The target is a FeS cluster biogenesis domain-containing protein from Gammaproteobacteria, possibly one domain of a longer chain; proteins of this family help assemble iron–sulfur clusters.

Target sequence: MITVSPAAAEQIRKSAEETDAEGMCLRVAARVTPDEALDYGMGFDDPRDDDLRNTSEGIDIVVAPSSADLLHGTHIDYVQLETGEYNFIFQNPNDPAQKPIKE

The site is built mainly from β-strands. One stretch runs through A29, A30 and R31, a second from L38 to D45, and a third from N87 to F90, with L81 nearby. Its surface is largely hydrophobic, with aromatic side chains at Y40, F44, F88 and F90, but R31, D39 and D45 add charge. Exposed strand backbone can also pair with the backbone of a binder.

The binder is a nanobody, a single antibody domain of 120 residues, numbered here sequentially along the chain.

Starting nanobody: QVQLQESGGGLVQPGGSLRLSCAASGSLSSDAIMGWYRQDPGKGRELVALIYSDGRTEYAGSVKGRFTISRDNAKNTVYLEMSSLKPEDTAVYYCNAQEWGGGTAGFFFWGQGTQVTVSS

Here is the predicted structure of the unmutated complex.
Amino acid sequence: MITVSPAAAEQIRKSAEETDAEGMCLRVAARVTPDEALDYGMGFDDPRDDDLRNTSEGIDIVVAPSSADLLHGTHIDYVQLETGEYNFIFQNPNDPAQKPIKE
Amino acid sequence: QVQLQESGGGLVQPGGSLRLSCAASGSLSSDAIMGWYRQDPGKGRELVALIYSDGRTEYAGSVKGRFTISRDNAKNTVYLEMSSLKPEDTAVYYCNAQEWGGGTAGFFFWGQGTQVTVSS
């Protein structure tokens, strides 16, 4: 199960409106890098029959089976980075590069 | 903002050829993976071909030897040259670009799709 913060959900809804993707699911994916860390990606997509689905803060989230174990328990937030820019971050207990931060 | 625009689809007879093009507008990363997927009604999108930023390619087994993917980084354009087309190649073909991030989100982009129909 993947969750999003209220701030992340608000930004996701704005992005959907700006790209004519209202009503689409948010696809979240992860892959293992050669350095044993995780890379993350997301985008709007239609659901597929083998997707794992859940809803968080009104966002319909889909995850392909290949990403499901990598992303289990991930929380997505929308925060201001050290650069001053806002972006999505993935708080993921399954990522070897991240210590468990919160429970 | 990245937008993908496909062209080149159409109706062709079995054994025919088509060339699909997909132009990316906006600031797509030069490291993005680009590719083509296709979708039959009522099914999920299936991979057809990928091309990595270093020029490596991957193909679905069903199209290997018949389809060729290439990219022109200067034009931010990816191509799919399809030959020896079969009725089972009939589908909507979607261009895809994948950016991945190592702590922050990367973004996936889809084109609107172009219909390829192979029918006698």

All the listed contacts of the starting design come from CDR3, the third and usually most variable loop. The binder's W100 covers target residues A29, A30, R31, D39 and Y40. The backbones of G101 and G106 hydrogen-bond with the target backbone, G101 at Y40 and G106 at Y40 and M42. T104 packs against L81, A105 against M42 and F90, and F107 against F88. F108 lies over A29, G41 and M42. A105 and F108 add backbone hydrogen bonds with F88 and M42 respectively. Structures and outcomes alike are computed, not measured: how each mutation fares is inferred from the interface score that a structure prediction model gives. "The parent" below always means the best-scoring design so far.

The first mutant carries G106L, and its modelled interface deteriorates relative to the parent. In the parent, G106 has no side chain and its backbone hydrogen-bonds with target Y40 and M42. The model does not place the leucine mutant reliably, so its new contacts cannot be read. A plausible reason is size: leucine adds bulk where the parent's backbone lies close to the target strand. The parent is unchanged.

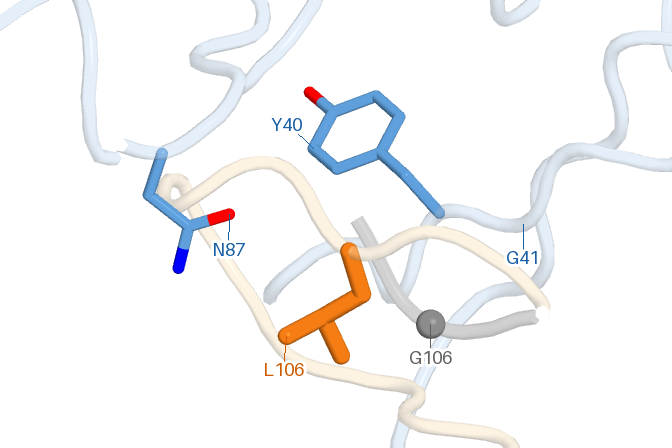
Close-up of G106L, with the old side chain gray, the new one orange and target residues Y40, G41 and N87 blue. In every panel, a dashed line is a polar contact in that particular model; the description keeps to bonds found in a majority of the models.

The next mutant combines G106L with F108Y, and it too is inferior to the parent by the score. F108 on the binder packs against target A29, G41 and M42 and also pairs through its backbone with M42; tyrosine keeps the aromatic ring but adds a polar hydroxyl. The bound arrangement is again uncertain. Since G106L alone is already unfavorable, the added bulk at 106 may be enough to explain the result, and the pair says little about Y108. Neither mutation is kept.

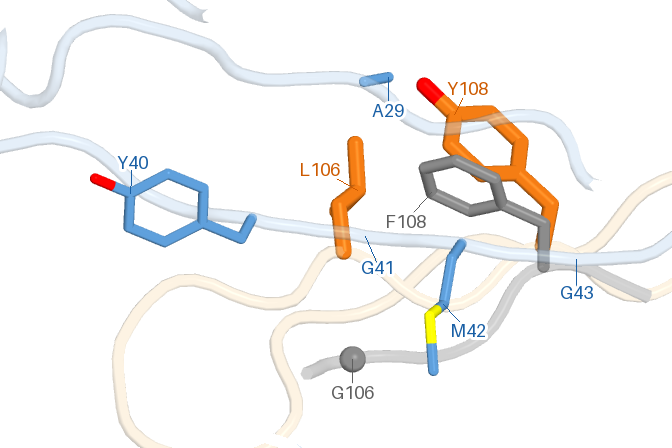
Close-up of G106L and F108Y laid onto the earlier design's pose, with target residues A29, Y40, G41, M42 and G43.

Q98W has a negative predicted effect. Q98 of the nanobody sits at the start of CDR3 and has no lasting contact with the target in the parent. Tryptophan is much larger and more hydrophobic, but the model gives no dependable position for the mutant, and hence no evidence that the new ring finds a partner. Its bulk may disturb the loop, though the contacts cannot confirm this. Q98 stays in the parent.

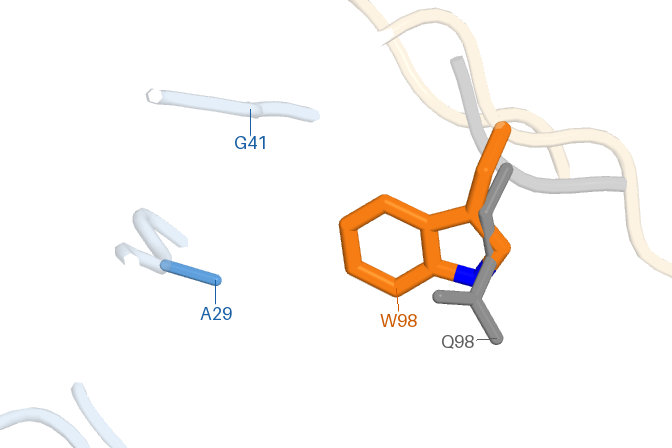
Close-up of Q98W, with target residues A29 and G41.

Q98E at the same position is superior to the parent by the score. Glutamate is close to glutamine in size but carries a negative charge. Neither the old side chain nor the new one makes a steady contact with the target, so the contacts do not explain the gain. E98 is carried forward into the new parent.

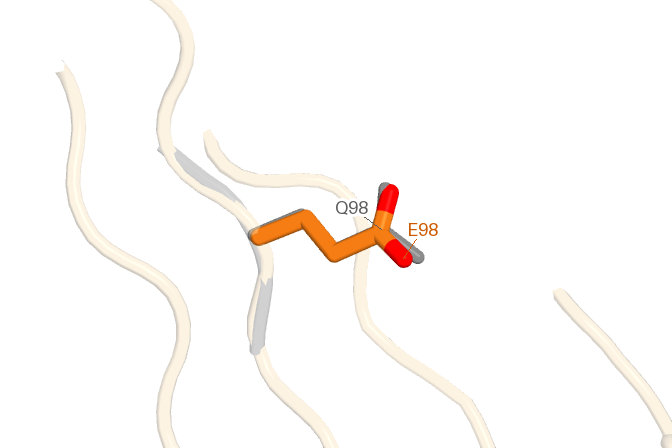
Close-up of Q98E, where no target residue is close enough to be drawn.

G103Y and T104E are then introduced together, and the modelled interface improves. In the parent, G103 only grazes target F88, I89 and F90, and T104 makes similarly slight contact with Y40, N87, F88 and I89. In the mutant, Y103 packs against I89 while its backbone hydrogen-bonds with F90, and E104 lies against L81. The binder's A105 gives up its packing on M42. The likeliest reason for the gain is the larger contact surface, since glycine has no side chain to offer I89. The two mutations are not tested apart, so neither can claim the credit. Both join E98 in the parent.

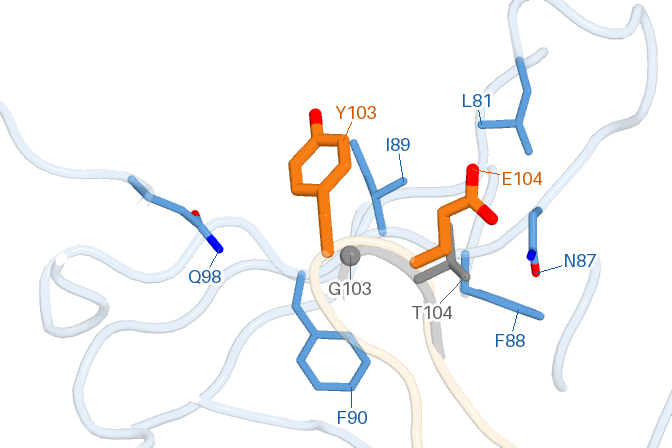
Close-up of G103Y and T104E, with target residues L81, N87, F88, I89, F90 and Q98.

The mutant with G102A and G106H is far inferior to this parent. G102 on the nanobody lies close to target L38, D39 and Y40 but touches them only lightly, while G106 keeps its backbone hydrogen bonds with Y40 and M42. No trustworthy placement emerges for the mutant. Both mutations add a side chain where glycine had none, a small one at 102 and a much larger one at 106, so crowding is a reasonable inference. Their separate shares remain unknown, and both glycines stay.

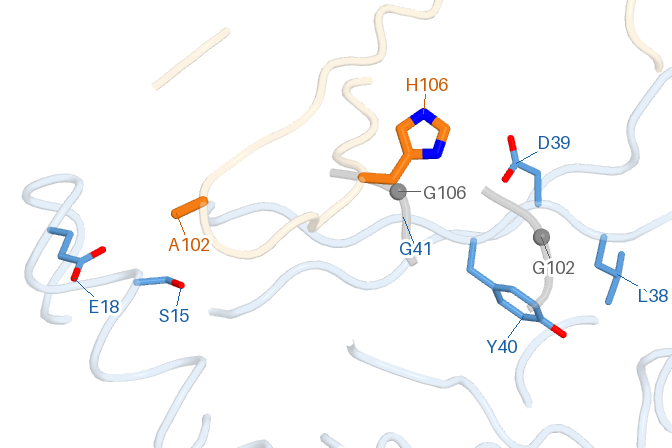
Close-up of G102A and G106H, with target residues S15, E18, L38, D39, Y40 and G41.

W100D combined with Y103F has a strongly negative predicted effect. In the parent, the broad ring of W100 covers A29, A30, R31, D39 and Y40 of the target, and Y103 packs against I89 while its backbone bonds with F90. Aspartate is small and charged and cannot replace tryptophan's aromatic surface, which may account for much of the loss. Phenylalanine at 103 removes only a hydroxyl, but its own effect is not separated here. The model is unsure how this mutant sits, and the parent keeps W100 and Y103.

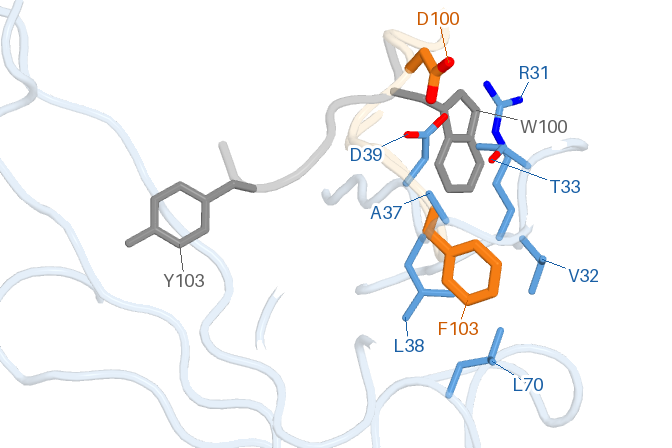
Close-up of W100D and Y103F laid onto the earlier design's pose, with target residues R31, V32, T33, A37, L38, D39 and L70.

Y103F returns alongside G106T, and the modelled interface deteriorates sharply. The parent's Y103 packs on target I89, and its G106 pairs through the backbone with Y40 and M42. The position of the mutant is not predicted with confidence. Threonine is smaller than leucine or histidine, yet it still puts a branched side chain where glycine had none, so added bulk may again be the problem. Because Y103F is present too, the loss cannot be assigned to one position. The parent does not change.

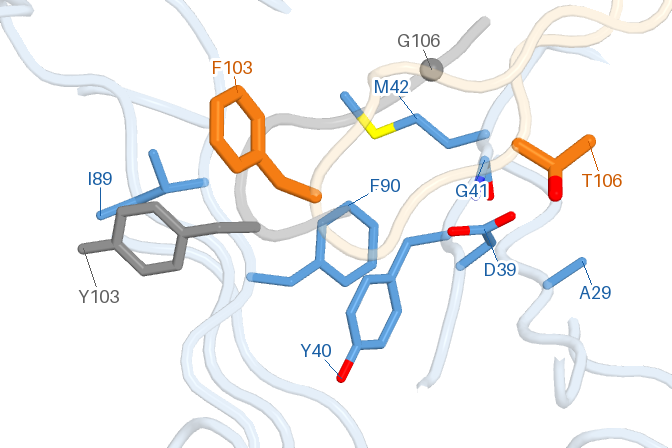
Close-up of Y103F and G106T laid onto the earlier design's pose, with target residues A29, D39, Y40, G41, M42, I89 and F90.

G102F, tested alone, is far inferior by the score. G102 makes only light contact with target L38, D39 and Y40, which might suggest room for a side chain that fills the space. The model, however, finds no settled arrangement for the phenylalanine mutant. The ring is probably too large for a position this close to the target strand. Glycine remains at 102.

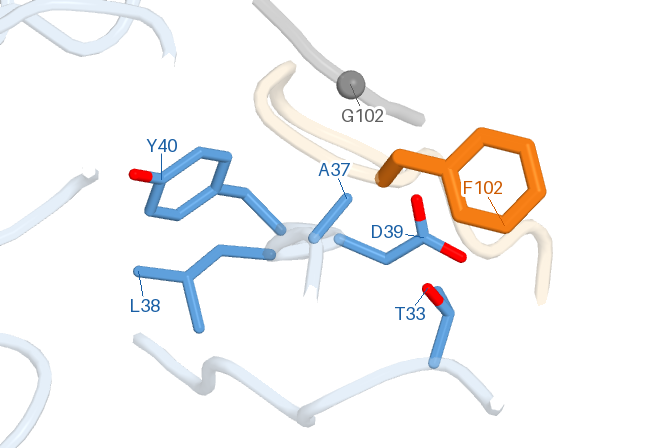
Close-up of G102F laid onto the earlier design's pose, with target residues T33, A37, L38, D39 and Y40.

G106L is now tried again, this time in the parent that carries E98, Y103 and E104, and the predicted effect is strongly negative. The glycine it replaces has the same role as before, with backbone hydrogen bonds to target Y40 and M42. As before, no reliable bound position is predicted. Leucine's size fits both results at this position, and its cost is larger here than in the starting design. G106 is retained.

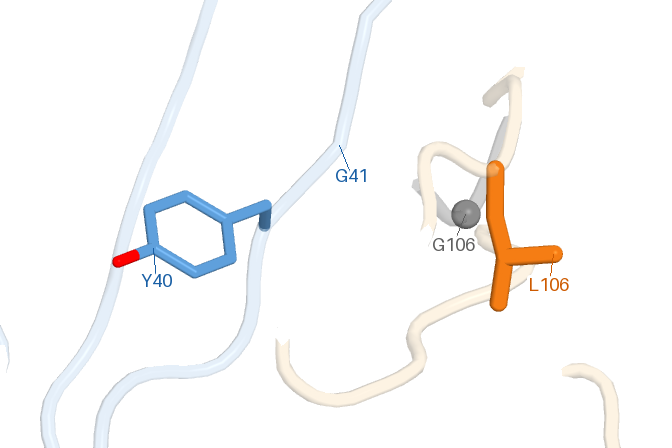
Close-up of G106L in the later parent, with target residues Y40 and G41.

With G102L, the modelled interface again deteriorates by a wide margin. Leucine is hydrophobic, as is target L38 beside it, but it is flexible and aliphatic where phenylalanine is flat and aromatic. Neither is accepted, which points to size rather than the kind of side chain. The mutant's contacts cannot be read with any certainty, and the parent keeps its glycine.

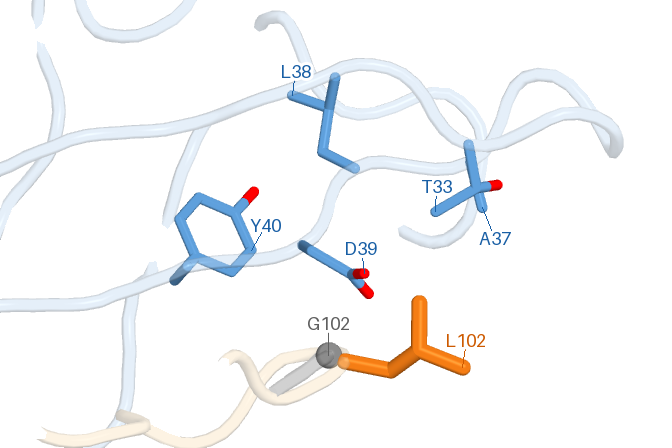
Close-up of G102L, with target residues T33, A37, L38, D39 and Y40.

G101V is also far inferior to the parent. The backbone of G101 hydrogen-bonds with the backbone of target Y40, next to the large contact made by W100. Valine adds a side chain branched close to the backbone and restricts the shapes the backbone can take, so the loop may no longer pair in the same way. The model offers no firm placement to test this idea. G101 stays.

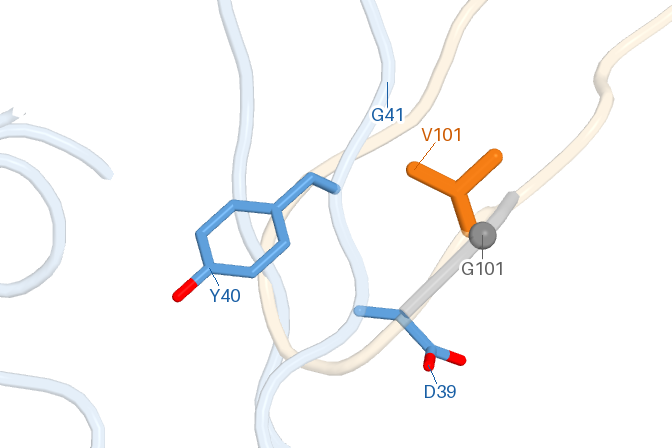
Close-up of G101V laid onto the earlier design's pose, with target residues D39, Y40 and G41.

A105L and F107M together have a strongly negative predicted effect. In the parent, A105 packs on target F88 and F90 and forms a backbone hydrogen bond with F88, while F107 packs on M42 and F88. Both replacements are hydrophobic, so lost greasiness is not an obvious cause. The extra length of leucine or the loss of the aromatic ring at 107 could be responsible, but the pair does not separate them, and the predicted position is too uncertain to help. Neither mutation enters the parent.

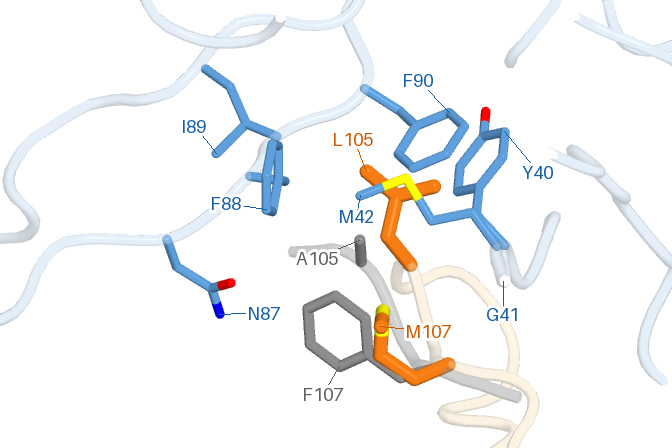
Close-up of A105L and F107M laid onto the earlier design's pose, with target residues Y40, G41, M42, N87, F88, I89 and F90.

E104I and A105P, made together, are superior to the parent by the score. E104 packs only on target L81, whereas I104 reaches both L81 and N87. P105 packs on Y40, F88 and F90, gaining Y40 over the parent's alanine, although the backbone hydrogen bond with F88 is gone. Replacing a charged side chain with a hydrophobic one beside L81 plausibly helps, but the two mutations arrive together and share the credit. I104 and P105 both pass into the new parent.

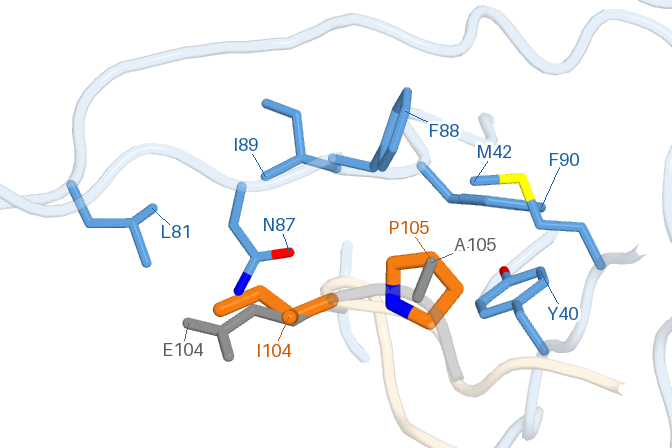
Close-up of E104I and A105P, with target residues Y40, M42, L81, N87, F88, I89 and F90.

I104T with F108Y makes the modelled interface much worse. This time the contacts can be read, and many survive: T104 still packs on target L81 and N87, and Y108 keeps its backbone hydrogen bond with M42 and its packing on G41, M42 and G43. Y108 exchanges A29 for R27, and the binder's W100 gains G41. These changes do not explain so large a loss. Both mutations add a polar hydroxyl, which may suit this hydrophobic surface poorly, but no single culprit can be named. I104 and F108 remain in the parent.

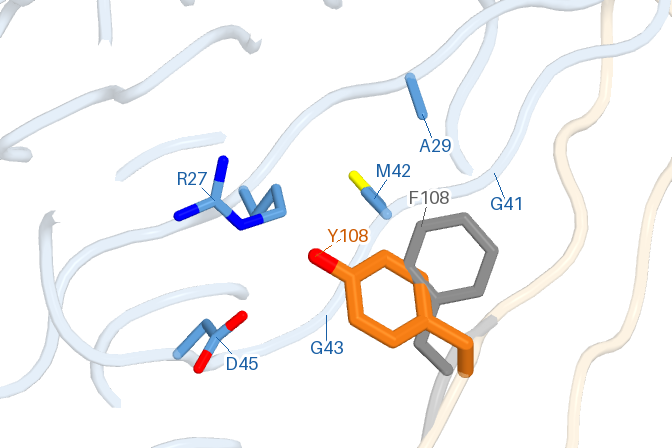
Close-up of F108Y from this double mutant, with target residues R27, A29, G41, M42, G43 and D45.

I104G and P105A give a mutant far inferior to the parent. I104 packs on target L81 and N87; glycine has no side chain to do so and only grazes N87 and F88. At 105, alanine recovers the backbone hydrogen bond with F88 but packs only on F90, losing Y40 and the side-chain contact with F88. The recovered bond evidently does not offset the rest, and lost hydrophobic surface is the likely reason, though the share of each position is unresolved. The parent stands.

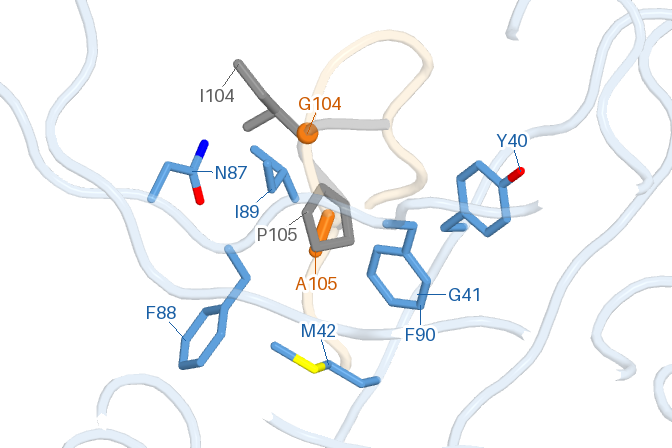
Close-up of I104G and P105A, with target residues Y40, G41, M42, N87, F88, I89 and F90.

The best design overall is therefore the parent carrying Q98E, G103Y, T104I and A105P.

Final nanobody: QVQLQESGGGLVQPGGSLRLSCAASGSLSSDAIMGWYRQDPGKGRELVALIYSDGRTEYAGSVKGRFTISRDNAKNTVYLEMSSLKPEDTAVYYCNAEEWGGYIPGFFFWGQGTQVTVSS

By the score it is far superior to the starting design, and its predicted interface is moderately confident. W100 still covers A29, A30, R31, D39 and Y40 of the target, Y103 now also touches target Q98, and Q1 in the nanobody framework packs on T19.

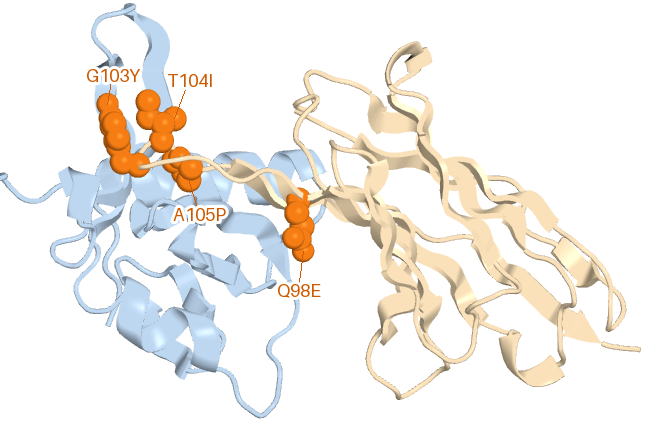
The whole final complex, with the target pale blue, the binder pale orange and the side chains that differ from the start shown as orange spheres.

For this target, the predictions favor a CDR3 that combines hydrophobic side chains with close backbone pairing. A broad aromatic at 100 suits the surface from A29 to Y40; aspartate there coincides with a large loss, though only alongside Y103F. Tyrosine at 103 and a hydrophobic side chain at 104 add contact with I89 and with L81 and N87, and proline at 105 covers Y40, F88 and F90, but these gains come from paired mutations. Phenylalanine at 107 and 108 is the safer choice, as its replacements fare badly, though never tested alone. Glycine is favored at 101, 102 and 106: valine at 101, phenylalanine or leucine at 102, and leucine at 106 each fail alone. At 98, glutamate is preferred and tryptophan is not, for reasons the contacts leave open. The main things to avoid are bulk at the three glycines and loss of hydrophobic surface at 104 and 105.